# A nanobody against a phage tail assembly protein

A phenylalanine sits on a strand of the target, flanked by acidic and basic neighbours and close to a patch of nonpolar side chains. The target is a phage tail assembly protein from unclassified Caudoviricetes, possibly a single domain of it, and the binder is a nanobody. All structures here are computed models, so every effect on binding is a prediction and not a measurement.

Target sequence: MSDLVIELKKPYIFEGEEFKVIDLSGLENLTGVDLIAAKKQFTQGGNFSAVLSVDPEYCAILAAKVLKQPDEFITYMPAHLYTKVTSRVTGFLNGGDE

Starting nanobody: QVQLVESGGGSVQAGGSLRLSCAASGKPLSTLNLGWFRQAPGKEREGVAALYGRRNLPYYADSVKGRFTVSLDNAKNTVYLQMNSLKPEDTALYYCAASSSGLLVVNSPRRYDYWGQGTQVTVSA

The predicted pose of the binder on its target:
């Protein structure tokens, strides 16, 4: 089970704000409607994936939606944070090891 | 529908201490992001401390780090701000704030949805 609460030792700075915690627990409230909407956004960007739940770009769209932030909030993250955030979404979608 | 009521403000000499309280109703504070803000006359409201209630994790602005401590009493649904080594520049109206957002920031008032009416702290030289 992946922890959905990410504590940032080094704050993430986005548009002049310093974020100390990123809590992805809102993923628990997503429905199929939300996933379908994210898929439409993903495909409109010209992207393709055989398995959406492991595609970091799809997972980034869901993370931004859950956090109620623009997509750039996720995509402008340092690489290690971007990978951590998108991997947590993948883990959640694949049943959180269930 | 979270309601917040601050108390504990007052006047103290420089070097003194005060403890502010913020009693909440509507939701457990352990499920919220909590913030303490202050506003001095003629200045913008600034964040001084925050608490990620779900993990009881405190964060502080550099100007108060080491002097102020935030803590949570779940049984009373109350957050505290212990202010030690107070300076005249700490004089301000202090606000308690809360948010259910998954993002914790210290100094971004727009990120907080619920606000108390404030309690005055005055520090004399």
């Amino acid at each position: 089970m992946s922890d959905l609460v990410i504590e940032l030792k080094k704050p993430y700075i986005f548009e002049g704000e310093e974020f100390k915690v990123i809590d992805l627990s809102g993923l628990e409230n997503l429905t199929g409607v939300d996933l379908i909407a994210a898929k439409k956004q993903f495909t409109q960007g010209g992207n393709f994936s055989a398995v959406l739940s492991v595609d970091p770009e799809y997972c980034a769209i869901l993370a931004a939606k859950v956090l109620k932030q623009p997509d750039e909030f996720i995509t402008y993250m340092p690489a290690h944070l971007y990978t951590k955030v998108t991997s947590r979404v993948t883990g959640f979608l694949n049943g959180g090891d269930e | 529908q979270v309601q917040l009521v601050e108390s504990g403000g007052g006047s103290v000499q420089a070097g003194g201490s005060l403890r502010l309280s913020c009693a909440a109703s509507g939701k457990p504070l352990s499920t919220l992001n909590l913030g303490w803000f202050r506003q001095a006359p003629g200045k913008e409201r600034e964040g001084v401390a925050a608490l990620y209630g779900r993990r009881n994790l405190p964060y502080y602005a550099d100007s108060v780090k080491g002097r102020f401590t935030v803590s949570l009493d779940n049984a009373k649904n109350t957050v505290y701000l212990q202010m030690n080594s107070l300076k005249p520049e700490d004089t301000a109206l202090y606000y308690c704030a809360a948010s259910s957002s998954g993002l914790l920031v210290v100094n971004s008032p727009r990120r907080y949805d619920y606000w108390g009416q404030g309690t005055q702290v005055t520090v004399s030289a």

Numbering runs sequentially along each chain, with no antibody scheme. The phenylalanine is the target's Phe19. The nanobody's CDR3 loop (including positions 102 to 111) runs beside it, while CDR2 (including 52 to 59) lies over the target's N-terminal region and Lys20 to Ser25. Replacements are always in the binder, and each round is compared with the running best, initially the starting design.

## CDR3 and the surroundings of Phe19

Round 1 tries L103I, which is predicted to bind much more weakly. The binder's Leu103 nestles against the target's Phe19, Ile22, Leu67, Gln69 and Phe73, whereas isoleucine meets only Phe19 and Gln69. The two are isomers, so shape is the likely issue: isoleucine branches beside the backbone, leucine farther out.

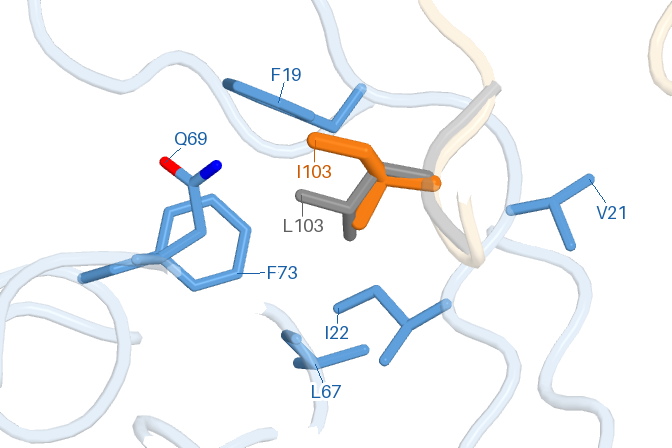
L103I near the target's Phe19, Ile22, Leu67 and Phe73, with the old side chain gray, the new one orange and target residues blue. Here and below, any dashes link polar atoms that lie close in one sampled model; the text follows the consensus of the predictions, so the two can differ.

In round 2, S108D with R111L lowers predicted affinity sharply. Originally, Ser108 hydrogen-bonds to the target's Glu17, and Arg111 forms a salt bridge with it while resting on Phe19. The variant cannot be placed reliably. Adding a negative charge and removing a positive one beside a glutamate is plausibly unfavorable, though their shares cannot be separated.

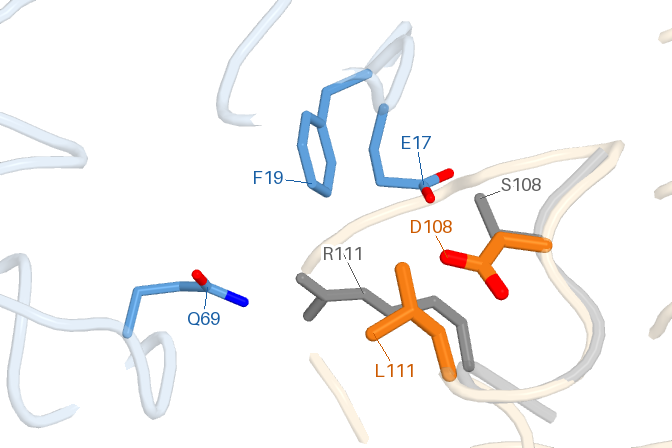
S108D and R111L beside the target's Glu17 and Phe19.

Round 3 makes L103V, and the design underperforms in silico. Valine touches the target's Phe19, Leu67 and Phe73 but misses Ile22 and Gln69, and the binder's Tyr52 loses contact with Val5. The shorter side chain seems to fill the pocket incompletely.

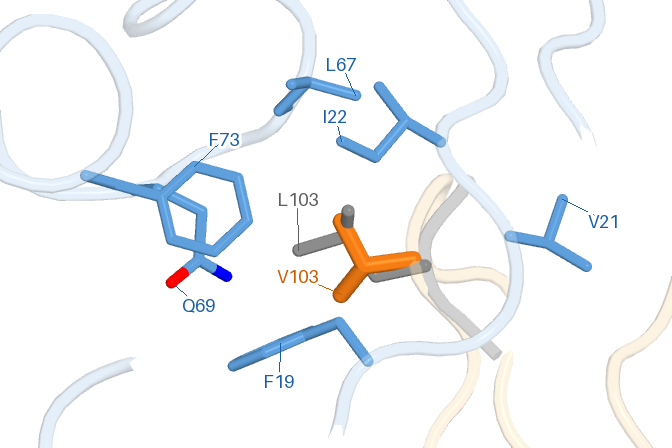
L103V among the target's Phe19, Ile22, Leu67, Gln69 and Phe73.

## Asp23 and the neighbouring pocket

With Y52N and G102A in round 4, the modelled interface deteriorates markedly. Tyr52 covers the target's Val5, Val21 and Asp23 and hydrogen-bonds to Asp23, but asparagine reaches only Val21. Ala102 keeps glycine's backbone hydrogen bond with Asp23 and adds packing there. The missing ring is the likelier cause, although neither replacement is tested alone.

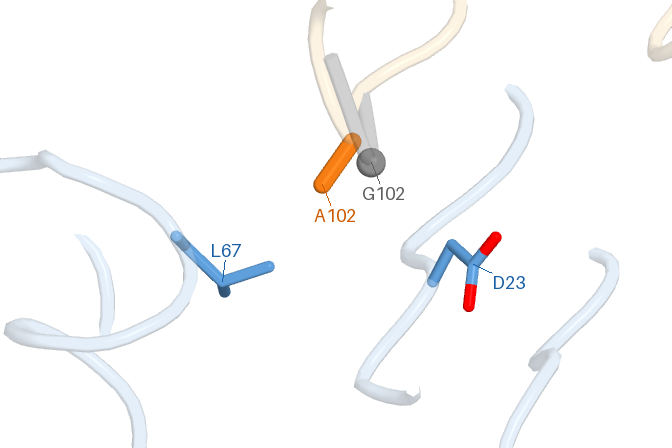
G102A near the target's Asp23 and Leu67.

Round 5 introduces L103E, which is predicted to impair binding severely. No dependable pose emerges to compare with leucine's fit between the target's Phe19, Ile22, Leu67 and Phe73. Burying a carboxylate among such residues would mean stripping away its water with little compensation.

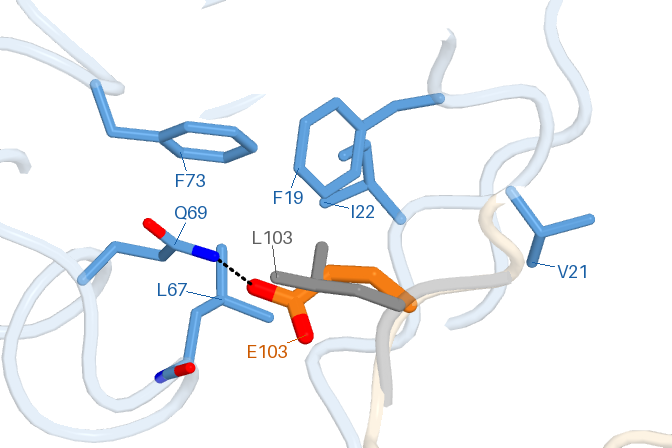
L103E at the pocket lined by the target's Phe19, Ile22, Leu67 and Phe73.

## The target's N-terminal region and adjoining strands

Round 6 combines R55N and L57I, and predicted affinity is far lower. Arg55 forms a salt bridge with the target's Asp3 and lies on Val5, while asparagine merely grazes Val5. Ile57 rests on Glu7 as leucine does. The visible loss is at position 55, but a cost from isoleucine cannot be excluded.

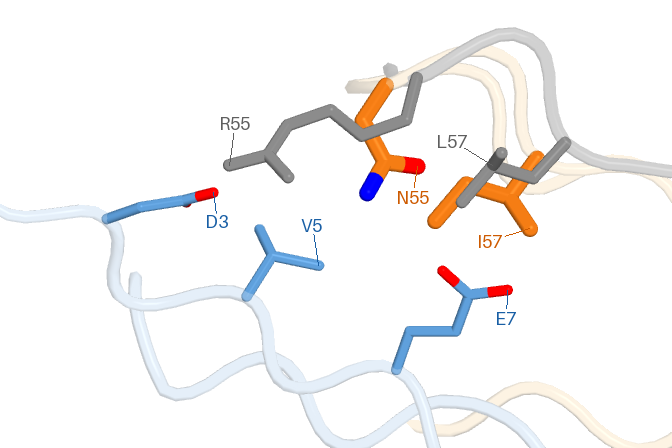
R55N and L57I opposite the target's Asp3, Val5 and Glu7.

Round 7 pairs R55Y with V105A, and the design is predicted to bind more tightly. Tyr55 gives up the salt bridge to the target's Asp3 and packs against Met1 as well as Val5. Ala105 still touches Phe19. The binder's Val106 gains packing and a backbone hydrogen bond with Glu18, while Tyr52 leaves Val5. Either replacement could be responsible, but the Asp3 salt bridge is evidently dispensable here. Both enter the running best.

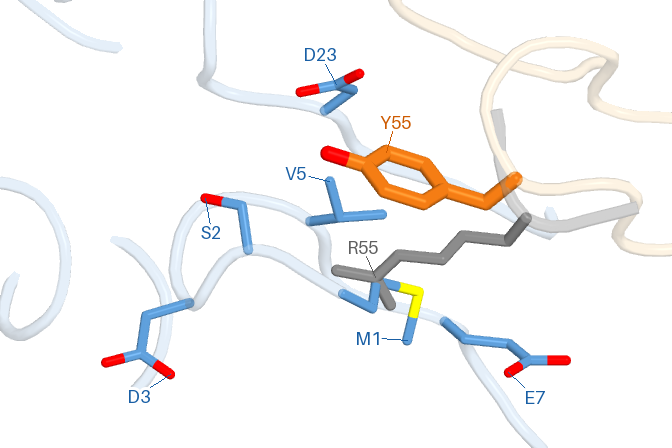
R55Y near the target's Met1, Asp3 and Val5.

Y59R and L104E, in round 8, underperform heavily in silico. In the running best, Tyr59 hydrogen-bonds to the target's Glu7 and packs against it, Lys20 and Val21. Leu104 pairs its backbone with Lys20 and Val21 and leans on Val21. The variant has no trustworthy pose, so it is only an inference that charged side chains make poor cover for that valine.

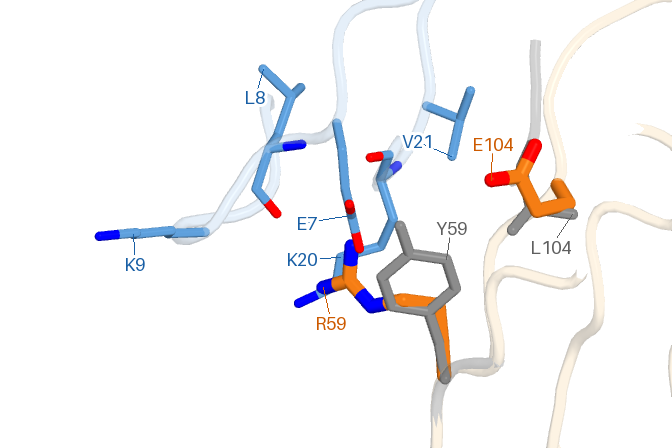
Y59R and L104E near the target's Glu7, Lys20 and Val21, with the variant laid onto the earlier design's pose.

Round 9 tests Y55I, which is predicted to bind more weakly. Isoleucine keeps the target's Val5 but not Met1, and the binder's Tyr59 loses its hold on Glu7 and Val21. Because the replacement comes alone, it shows that tyrosine is preferred to this smaller nonpolar residue, perhaps for its reach.

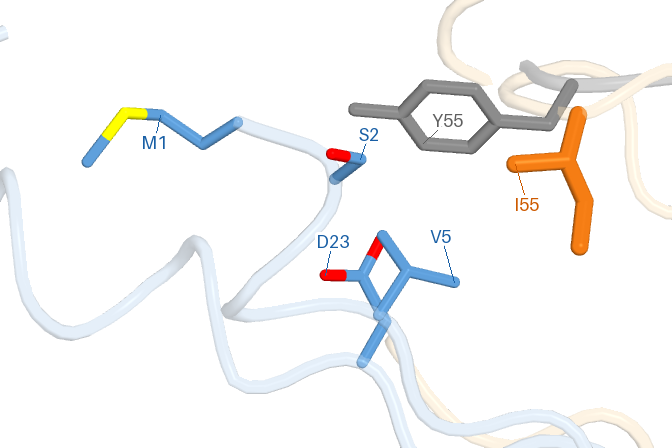
Y55I beside the target's Met1, Ser2 and Val5.

## CDR2 over Val5, Val21 and Asp23

In round 10, Y52F and R54K together raise predicted affinity. Phe52 lacks tyrosine's hydrogen bond to the target's Asp23, but touches Val5 in addition to Val21 and Asp23. Lys54 preserves arginine's salt bridge with Asp23 and hydrogen bond to Ser25. Elsewhere, Tyr55 gains a hydrogen bond to the backbone of Ser2 and Leu104 packs on Lys20, while Leu57 parts from Glu7 and Val106 from Glu18. The ring may sit better without its hydroxyl, but the credit belongs to the pair, and both are carried forward.

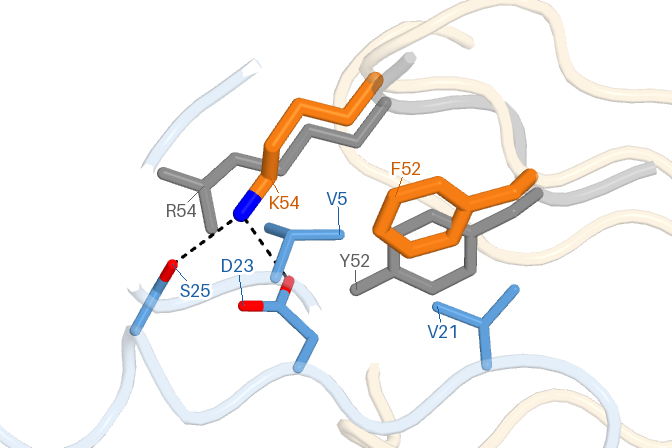
Y52F and R54K against the target's Val5, Val21, Asp23 and Ser25.

Round 11 brings Y55L with L103E, and the modelled interface deteriorates greatly. Leu55 retains the target's Val5 but loses Met1 and the bond to Ser2. Glu103 touches Phe19 and Ile22 and hydrogen-bonds to Gln69, yet abandons Leu67 and Phe73. In keeping with round 5, a polar contact seems a poor trade for filling the pocket, though position 55 may add to the loss.

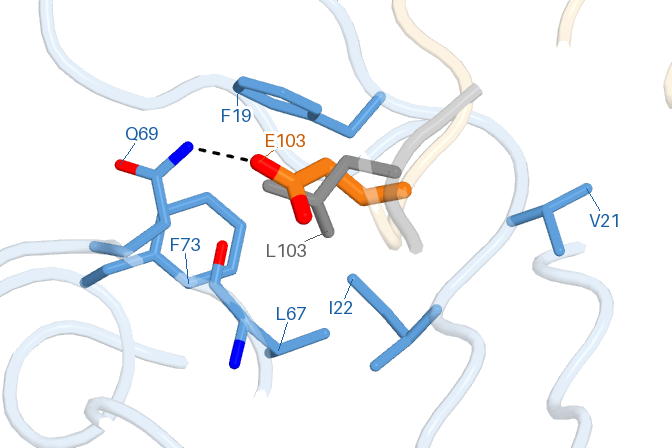
L103E among the target's Phe19, Ile22, Leu67, Gln69 and Phe73.

F52M follows in round 12, with much lower predicted affinity. Methionine contacts only the target's Val21, where phenylalanine also spans Val5 and Asp23. The binder's Tyr55 trades its bond with Ser2 for one with Asp23. A flexible chain apparently cannot stand in for the broad, flat ring.

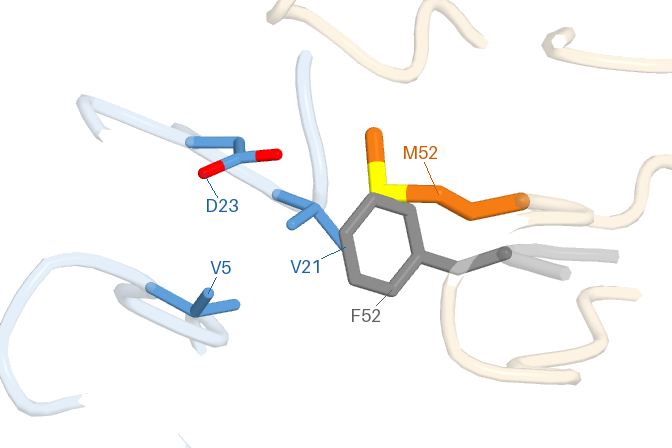
F52M facing the target's Val5, Val21 and Asp23.

## From Met1 across to Glu17

Round 13 joins Y55W to R111G and is predicted to impair binding. Tryptophan lies on the target's Val5 without tyrosine's contacts to Met1 and Ser2, so a larger ring does not ensure wider contact. Gly111 loses the Glu17 salt bridge and the packing on Phe19. The binder's Asn107 gains hydrogen bonds to the backbone of Gly16 and Glu18, apparently too little to offset losses that could stem from either replacement.

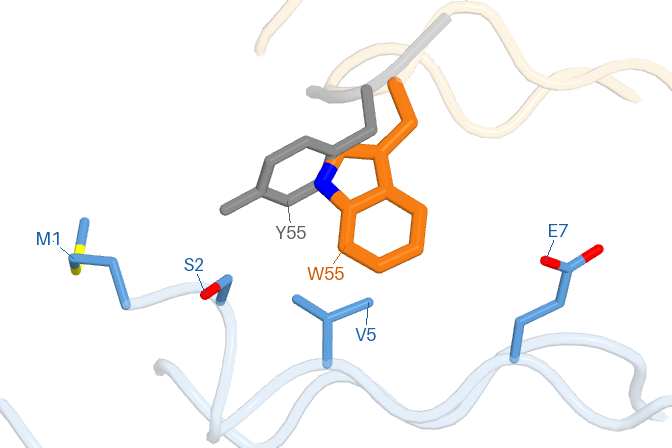
Y55W near the target's Met1, Ser2, Val5 and Glu7.

In round 14, F52I is predicted to bind far more weakly. Its placement is too uncertain for contacts to explain the result. Isoleucine is nonpolar, but probably lacks the shape with which phenylalanine spans the target's Val5, Val21 and Asp23.

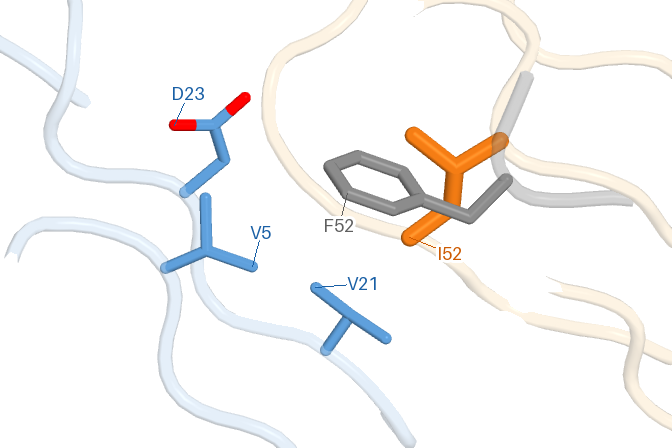
F52I at the target's Val5, Val21 and Asp23.

Round 15 makes G102P, which outperforms the running best in silico. Proline keeps the backbone hydrogen bond with the target's Asp23, presumably through its carbonyl, and adds packing against Asp23 and Leu67. The binder's Val106 regains its contacts with Glu18, while Leu104 loses side-chain contact with Lys20. The ring may both fill spare room and stiffen the loop. This gain belongs to a single replacement, and Pro102 is retained.

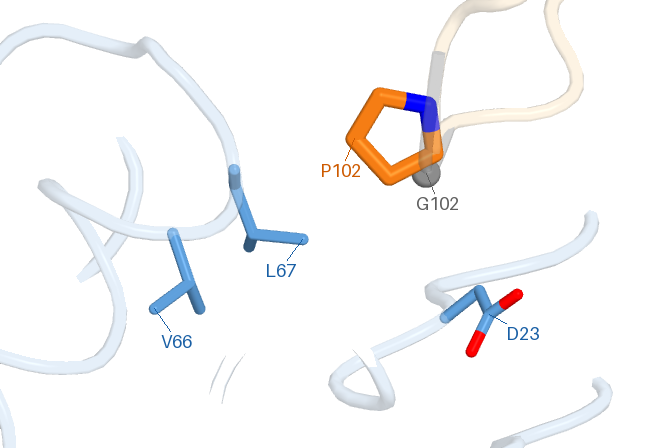
G102P beside the target's Asp23, Val66 and Leu67.

## Glu7, Glu17 and the surface between

L57G and S108A, in round 16, are predicted to impair binding greatly. Leu57, now back against the target's Glu7, loses its side chain, and Ser108 loses the hydroxyl that bonds to Glu17. No convincing pose results. Either loss might matter, as might the flexibility glycine brings to CDR2.

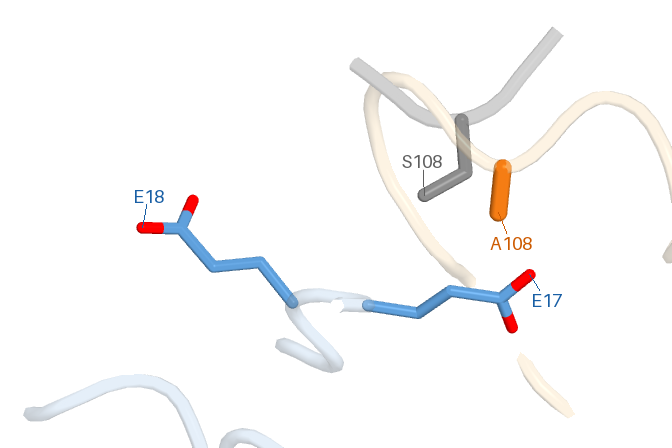
S108A next to the target's Glu17 and Glu18.

Round 17 combines F52M with L57D, and the design underperforms by a wide margin in silico. Met52 touches the target's Val21 and Asp23 but misses Val5, and Asp57 puts a negative charge close to Glu7. The hydrogen bonds from Tyr55 to Ser2 and from Ser108 to Glu17 also disappear. Repulsion probably contributes, but methionine alone was already costly in round 12.

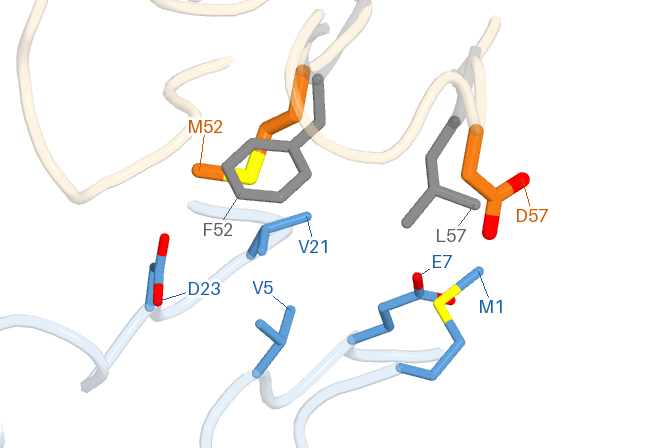
F52M and L57D near the target's Val5, Glu7, Val21 and Asp23.

Round 18 tries F52I with Pro102 now in place, and predicted affinity is again much lower. Isoleucine contacts only the target's Val21, giving up Val5 and Asp23. The binder also loses the Lys54 salt bridge to Asp23 and the Tyr55 bond to Ser2, suggesting that the ring at 52 helps position its neighbours.

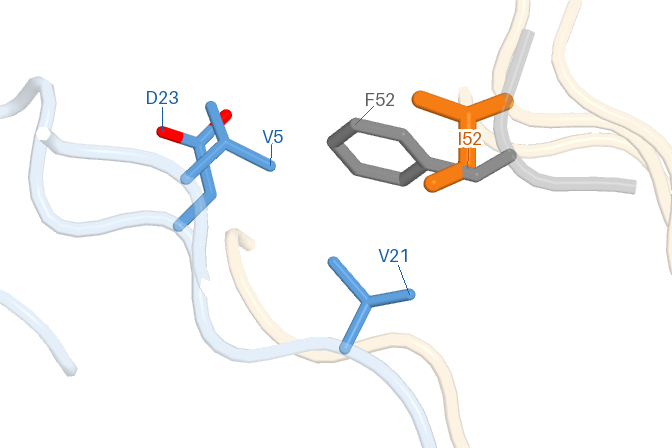
F52I opposite the target's Val5, Val21 and Asp23.

## The interface as a whole

The best design overall is that of round 15, carrying Y52F, R54K, R55Y, G102P and V105A. It is predicted to bind far more tightly than the start, and its interface is modelled with confidence.

Final nanobody: QVQLVESGGGSVQAGGSLRLSCAASGKPLSTLNLGWFRQAPGKEREGVAALFGKYNLPYYADSVKGRFTVSLDNAKNTVYLQMNSLKPEDTALYYCAASSSPLLAVNSPRRYDYWGQGTQVTVSA

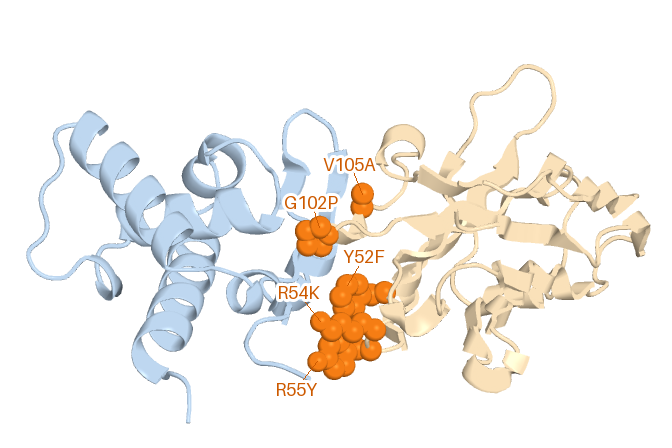
The whole final complex, with the target pale blue, the binder pale orange and the side chains that differ from the start as orange spheres.

In CDR3, the predictions favor leucine at 103, filling the target's pocket of Phe19, Ile22, Leu67 and Phe73, and proline at 102, against Asp23 and Leu67. The backbone at 102, 104 and 106 pairs with the target between Glu18 and Asp23, and alanine suffices at 105. The target's Glu17 is served by the binder's Ser108, Arg110 and Arg111, although their individual worth is untested.

In CDR2, the predictions favor an aromatic ring at 52, over the target's Val5 and Val21, and tyrosine at 55, reaching Met1 and Ser2. A positive side chain at 54 meets Asp23, while Leu57 and Tyr59 cover Glu7.

The clearest things to avoid are beta-branched or acidic residues at 103, non-aromatic residues at 52 and isoleucine at 55. Paired replacements also argue, less directly, against acidic side chains near the target's Glu7 and Glu17, and against charged ones at the binder's 59 and 104.